# Designing a minibinder against a Kalanchoe X8 domain protein

The surface this binder covers is a patchwork of short strands, loops and helix segments on an X8 domain-containing protein from Kalanchoe fedtschenkoi. It mixes hydrophobic side chains with exposed backbone and scattered charges. All structures and binding effects here come from computation, not experiment.

Target sequence: MAFHQKMSACSAMLIMMMMMLSIETSAARSYDSQQKVPCWCVALATADDTQLQAGIDYACAHTDCRDIQAGGLCLDPDNVQWHASFAYNSYIAVKQTPSDCYFNGTAGITTKNPSHGSCHFLNFLCTPAH

Starting binder, 65 residues: QKPAFMSPDEMFFQELFLILLQEGSISDETYEKAKKEFPPMSEKEAKAILKHAERKYERLLARNQ

Predicted starting complex, target first:
Amino acid sequence: MAFHQKMSACSAMLIMMMMMLSIETSAARSYDSQQKVPCWCVALATADDTQLQAGIDYACAHTDCRDIQAGGLCLDPDNVQWHASFAYNSYIAVKQTPSDCYFNGTAGITTKNPSHGSCHFLNFLCTPAH
Amino acid sequence: QKPAFMSPDEMFFQELFLILLQEGSISDETYEKAKKEFPPMSEKEAKAILKHAERKYERLLARNQ
């Protein structure tokens, strides 16, 4: 009788400690299991052409933009909206910095793959807004 | 300053505009497939978004001539 009660008190403390450890472990694991999906950074349709050209210049100073130049697989369709989308996405996908998909308010994140024909946009992972 | 995530309506608009950039037009089939990937919206709202995307694309075509 006394032996069982002493073990019960010690076991209750250990069980409480183990339960607290299990709660912390479960919470951490749930937090780490956030779902991420393929994302791309594209130029917004509402963006001004002058701002888009400035954004292209900035992005292309930091990543390879030969694909939107003469002979490039992403030159066509030949417009600033398309070229900015490629340049922005190349910058973000290479650096893996989704929070930088802004380009002075001219960019947005999409979950639709903008690749077309032989023009390939690299993806990055992001958590979609709900 | 961090980017604001687009609302579902803004994302739908942007997706339709991207299809227009790629393909030059949106078929009824393509429109319905795109619409299904977004939270439910009224047909009136979805068609207004499509019309807005088409107007932006037409202005882009005019600038590139």

The binder meets this surface with its N-terminal loop and its first and third helices. Each variant is built on the best design so far and compared with it, and its replacements carry forward only where stated.

## 1. K56E/R63K

This pair of replacements is predicted to impair binding. In the binder's third helix, K56 grazes target A45 and T46, while R63 forms a salt bridge with target D49. The variant cannot be placed reliably, so its contacts are unknown. A new negative charge or a weakened salt bridge could be responsible.

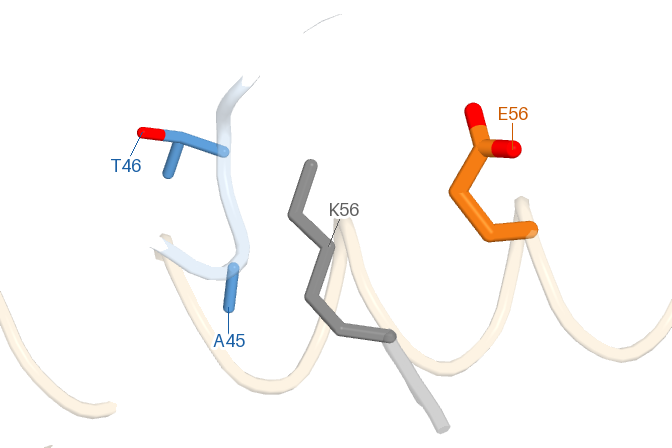
K56E near target A45 and T46, with the variant laid onto the earlier pose (old side chain gray, new one orange, target residues blue). Only one of the repeated predictions is pictured each time, with dashes for its possible hydrogen bonds; the text follows the consensus of the predictions, so the two can differ.

## 2. Q22K/L60M

Q22K/L60M is expected to reduce affinity. Q22, in the first helix, lies against target W82 and H116 and hydrogen-bonds to the backbone of P114. L60, in the third, rests on target N79 and Q81. Lysine cannot accept hydrogen bonds as glutamine can, but with no dependable pose, neither replacement can be singled out.

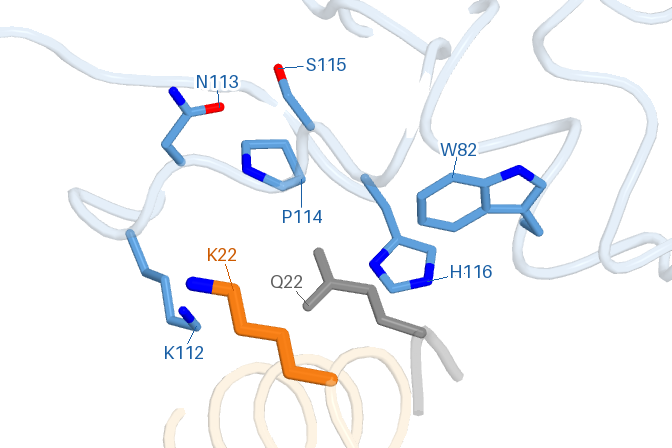
Q22K, laid onto the earlier pose, near target W82, P114 and H116.

## 3. E15K/F17A

These first-helix replacements are predicted to be harmful. Binder E15 sits against target K112, and F17 covers target A45 and Q81. The variant's position is uncertain, though facing like charges and the loss of an aromatic ring are both plausible costs.

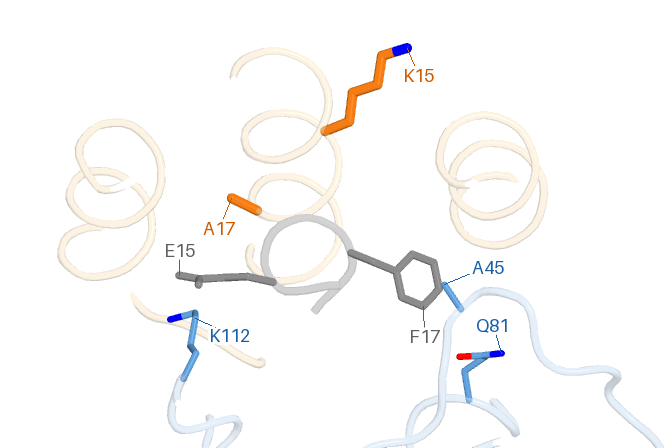
F17A and E15K, laid onto the earlier pose, with target A45, Q81 and K112.

## 4. M6V/Q22H

M6V/Q22H is predicted to improve binding, and it becomes the best design so far. The binder shifts on the target. In the N-terminal loop, V6 keeps methionine's contact with target G108, and both V6 and A4 now form backbone hydrogen bonds with target I109.

H22 gives up glutamine's contacts with target W82 and P114, lies against D76, P77 and H116, and hydrogen-bonds to H116. A flat, polar ring may suit this partly polar site, although this variant alone cannot divide the credit.

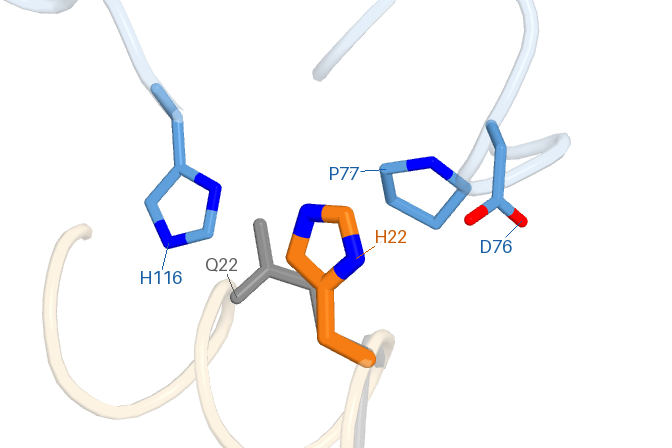
Q22H beside target D76, P77 and H116, with the old binder laid onto the new pose.

## 5. F5M/E37H

The combination is predicted to be severely damaging. Binder F5 nestles among target I109, C126, P128 and A129, and E37, in the second helix, forms a salt bridge with target K112. No reliable pose emerges. Losing the ring, the negative charge or both could account for the drop.

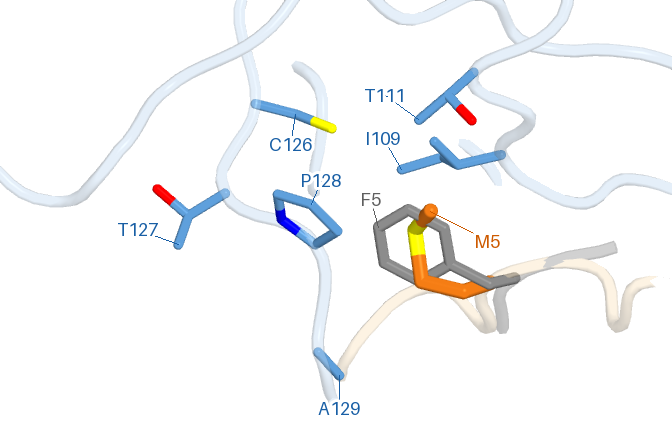
F5M with target I109, C126, P128 and A129.

## 6. Q14N/L18A

Shortening these first-helix side chains is expected to reduce affinity. Q14 hydrogen-bonds to the backbone of target A43, whereas N14 only brushes that region. L18 contacts target P77, W82 and H116, while A18 makes no lasting contact. Both appear too short to reach their partners, though their effects cannot be separated.

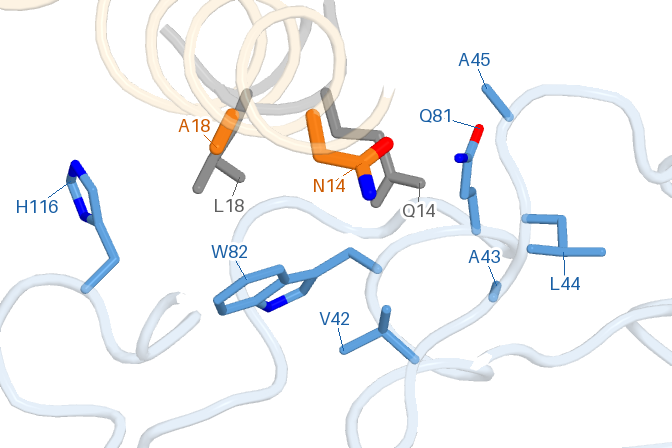
Q14N and L18A near target V42 to A45, Q81, W82 and H116.

## 7. A4K/L60T

A4K/L60T is predicted to impair binding sharply. Binder A4 bonds through its backbone to target I109, and L60 now only skims target N79. The variant has no trustworthy pose, and these old contacts do not explain so large a loss.

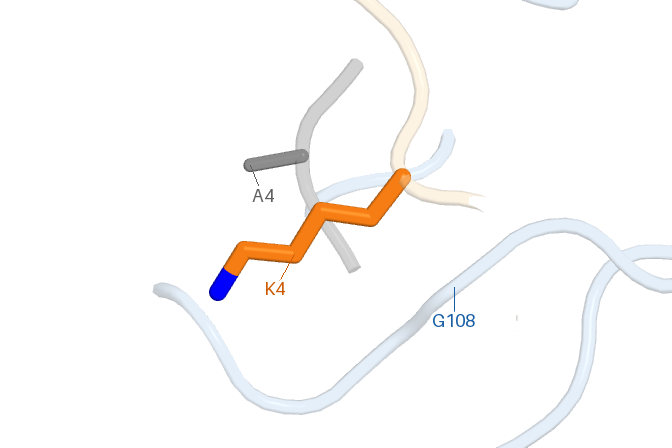
A4K beside target G108.

## 8. V6M

Restoring methionine is expected to enhance affinity, and the replacement is kept. Like valine, M6 touches target G108 and bonds to the backbone of I109, but it also lies against L44, I109 and T110. A longer, flexible side chain probably fills this space more fully. Binder H22 also gains contact with target W82.

The best design so far now differs from the start only by Q22H, so histidine is a predicted gain in its own right.

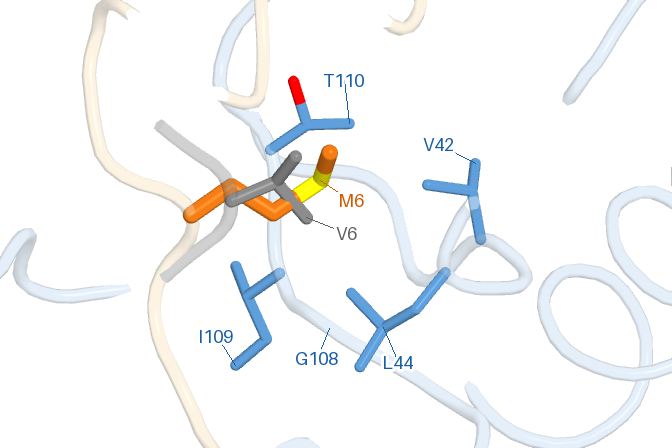
V6M among target V42, L44, G108, I109 and T110.

## 9. A4F

A4F is predicted to be tolerated, with no clear change in binding. F4 retains the backbone bond to target I109 and adds contacts with L44 and G108, while binder F5 loses touch with target C126. The gain and loss may cancel, and alanine stays.

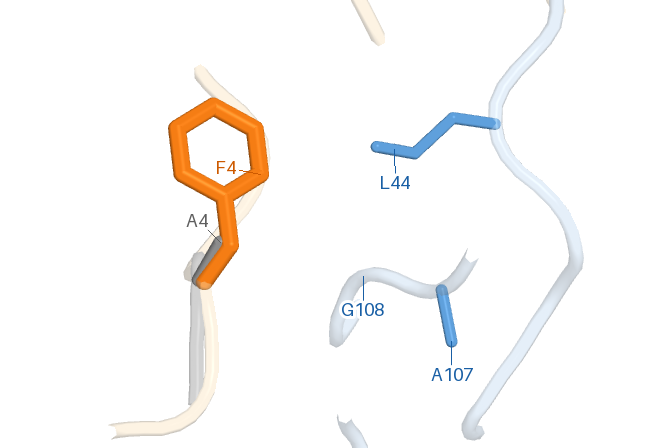
A4F beside target L44, A107 and G108.

## 10. E37K

This charge reversal is expected to reduce affinity greatly. The salt bridge from binder E37 to target K112 disappears, and K37 holds that residue only by a backbone hydrogen bond. Attraction has probably turned into repulsion. Because the replacement stands alone, it is good evidence for an acidic side chain here, and it suggests that E37H contributed to the loss in variant 5.

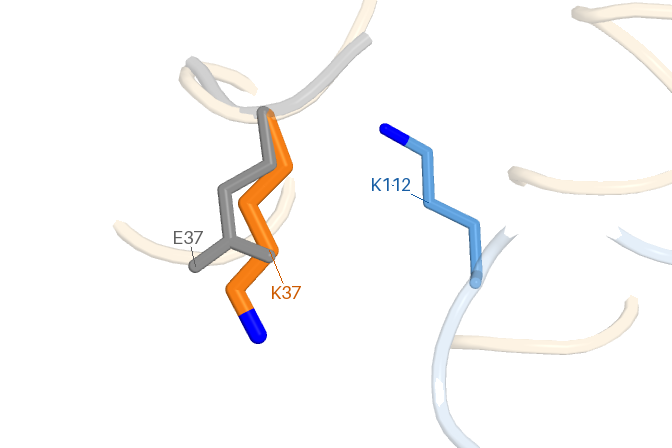
E37K opposite target K112.

## 11. M6F

Phenylalanine at binder position 6 is predicted to be very harmful. F6 keeps the backbone bond to target I109 and touches V42, L44, G108 and T110, trading side-chain contact with I109 for V42. That exchange hardly explains the size of the loss. Since methionine also outperforms valine, the site may need length and flexibility together.

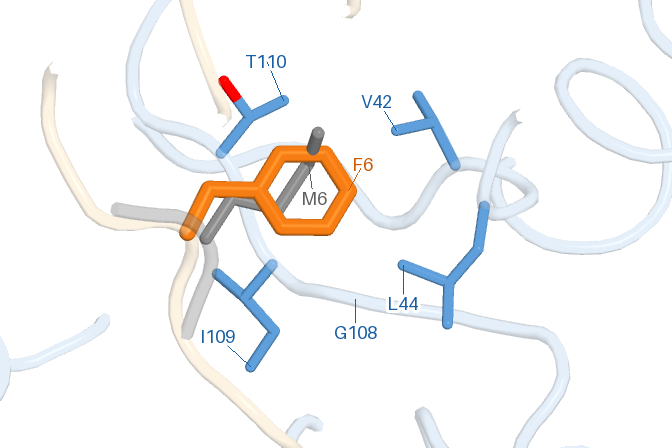
M6F among target V42, L44, G108, I109 and T110.

## 12. H22N

H22N is predicted to impair binding. Binder N22 touches target P77, W82 and H116 just as histidine does, and both it and binder E23 gain hydrogen bonds to H116. The contacts do not account for the result. Histidine's ring may cover this patch better than an amide, which would also fit its advantage over glutamine.

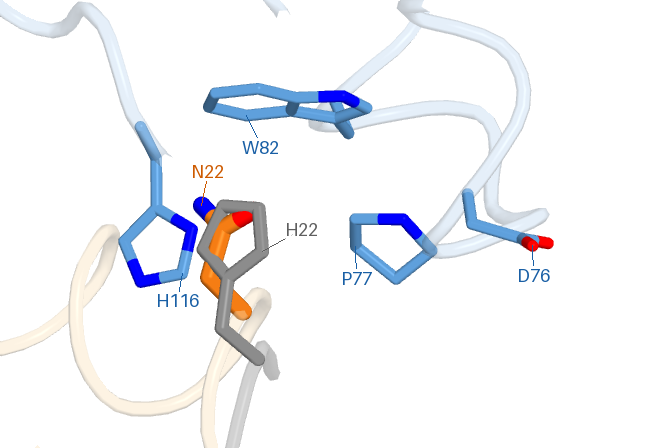
H22N with target D76, P77, W82 and H116.

## 13. K56T/L60N

These third-helix replacements are predicted to be advantageous, and both carry forward. T56 stays against target A45, though it loses lysine's hydrogen bond to that residue's backbone. N60 hydrogen-bonds to target N79, which leucine only grazed, so an amide seems a good partner for this polar spot.

Elsewhere, binder M11 meets target T111, F13 meets T46, and Q14 bonds to the backbone of A45, while M6 lets go of target L44. The benefit cannot be assigned to either replacement alone.

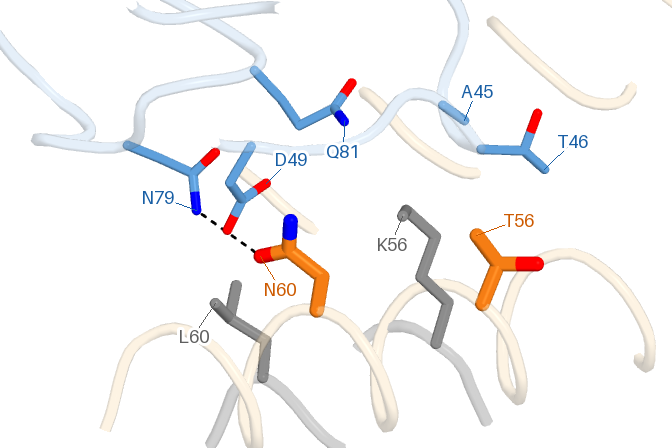
K56T and L60N near target A45, T46, D49, N79 and Q81.

## 14. P3A/N60V

P3A/N60V is predicted to be highly damaging. In the binder's N-terminal loop, P3 rests on target S99, C101 and I109, but A3 finds no stable partner. V60 cannot form asparagine's hydrogen bond to target N79. The binder adopts a different pose, with V60 against target M20 and L122. Either lost contact may have helped hold the earlier arrangement.

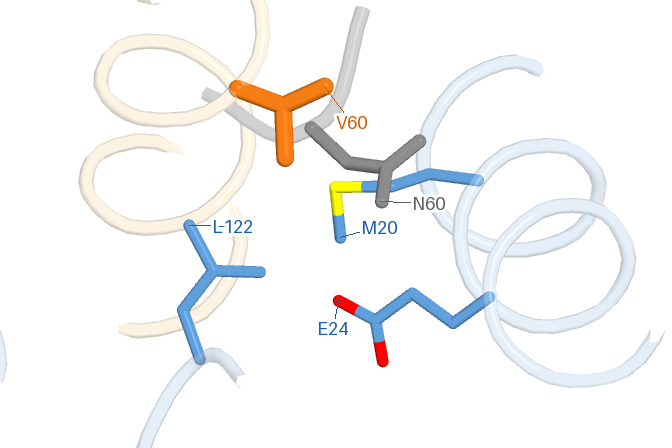
N60V near target M20, E24 and L122, with the old binder laid onto the new pose.

## 15. F5E/H22K

A large drop in affinity is expected for F5E/H22K. Binder F5 occupies the hydrophobic patch around target I109 and P128, and H22 lies against target P77, W82 and H116. The variant cannot be positioned with confidence. Each replacement swaps a ring for a flexible, charged chain, and either could fit poorly.

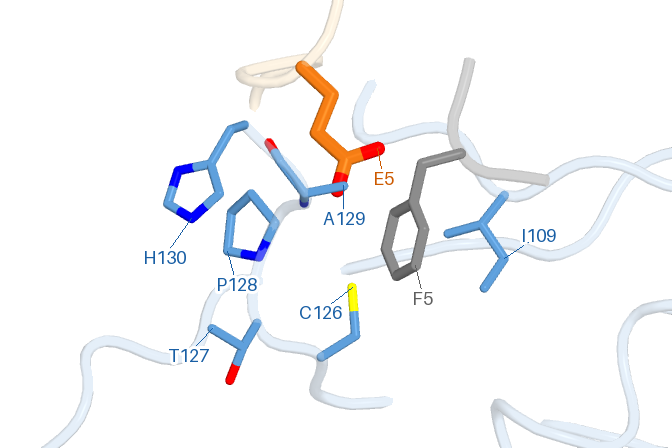
F5E, laid onto the earlier pose, near target I109 and C126 to H130.

## 16. H22K/N64Y

This variant is predicted to impair binding severely. It removes the binder's H22 ring from target P77, W82 and H116, and adds bulk at the end of the third helix, where N64 lightly touches target D49, N79 and V80. The pose is again unresolved. Every variant containing K22 fares poorly, which casts suspicion on lysine, although it never appears alone.

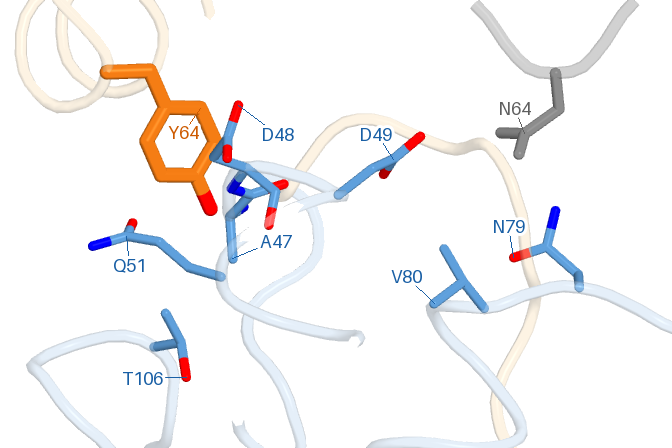
N64Y, laid onto the earlier pose, near target D49, N79 and V80.

## 17. L21G

L21G is predicted to be harmful. In the first helix, L21 makes only glancing contact with target P77, N79, Q81 and W82, and G21 just grazes P77. Binder M6 also loses contact with target T110. Even light coverage may count, or glycine may destabilize the helix that carries so much of the interface.

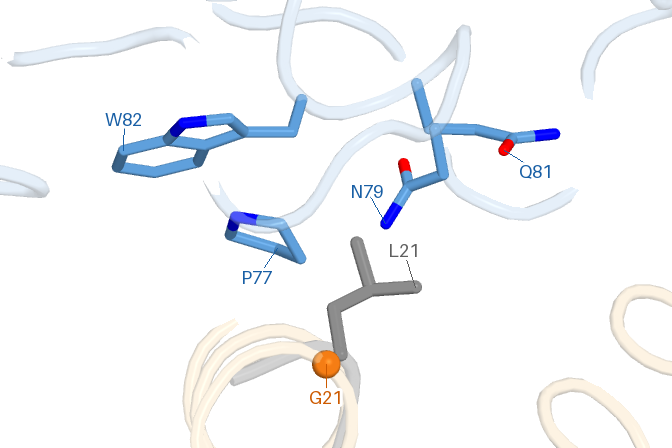
L21G near target P77, N79, Q81 and W82.

## What this target wants from a binder

The best design overall is variant 13, which differs from the start by Q22H/K56T/L60N. It is predicted to bind far better than the starting design, and its interface is modelled with confidence.

Final sequence: QKPAFMSPDEMFFQELFLILLHEGSISDETYEKAKKEFPPMSEKEAKAILKHAERTYERNLARNQ

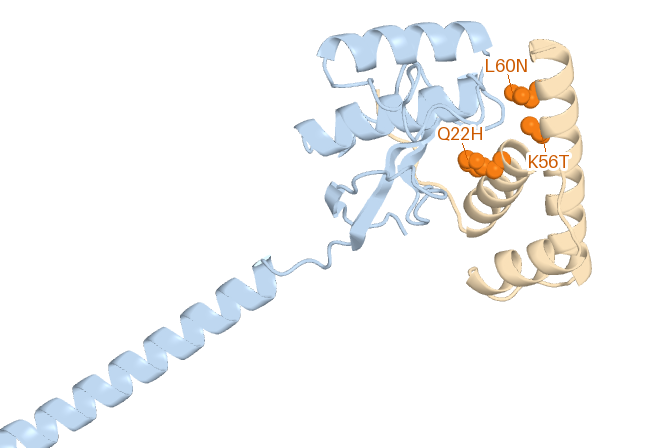
The final complex, with the target pale blue, the binder pale orange and side chains that differ from the start as orange spheres.

The predictions favor an N-terminal loop that runs along the target's strand at I109, with backbone hydrogen bonds from binder positions 4 and 6. Position 4 accepts alanine or phenylalanine, while position 6 does best with flexible methionine. Binder P3 and F5 cover the neighboring hydrophobic surface and appear worth keeping, though they were changed only in pairs.

In the first helix, the predictions favor histidine at position 22, against target P77, W82 and H116, and leucine over glycine at 21. Paired replacements also support Q14, long enough to reach the target backbone at A43 and A45, and the hydrophobic F17 and L18.

Target K112 calls for acidic partners, most clearly binder E37 and probably E15. In the third helix, the favored combination is T56 against target A45, N60 bonded to target N79, and R63 paired with target D49.

The predictions argue against positive charge facing target K112, a rigid ring at binder position 6, asparagine and probably lysine at 22, and trimming side chains that reach the target. They also show that an added contact or hydrogen bond does not by itself make a better design.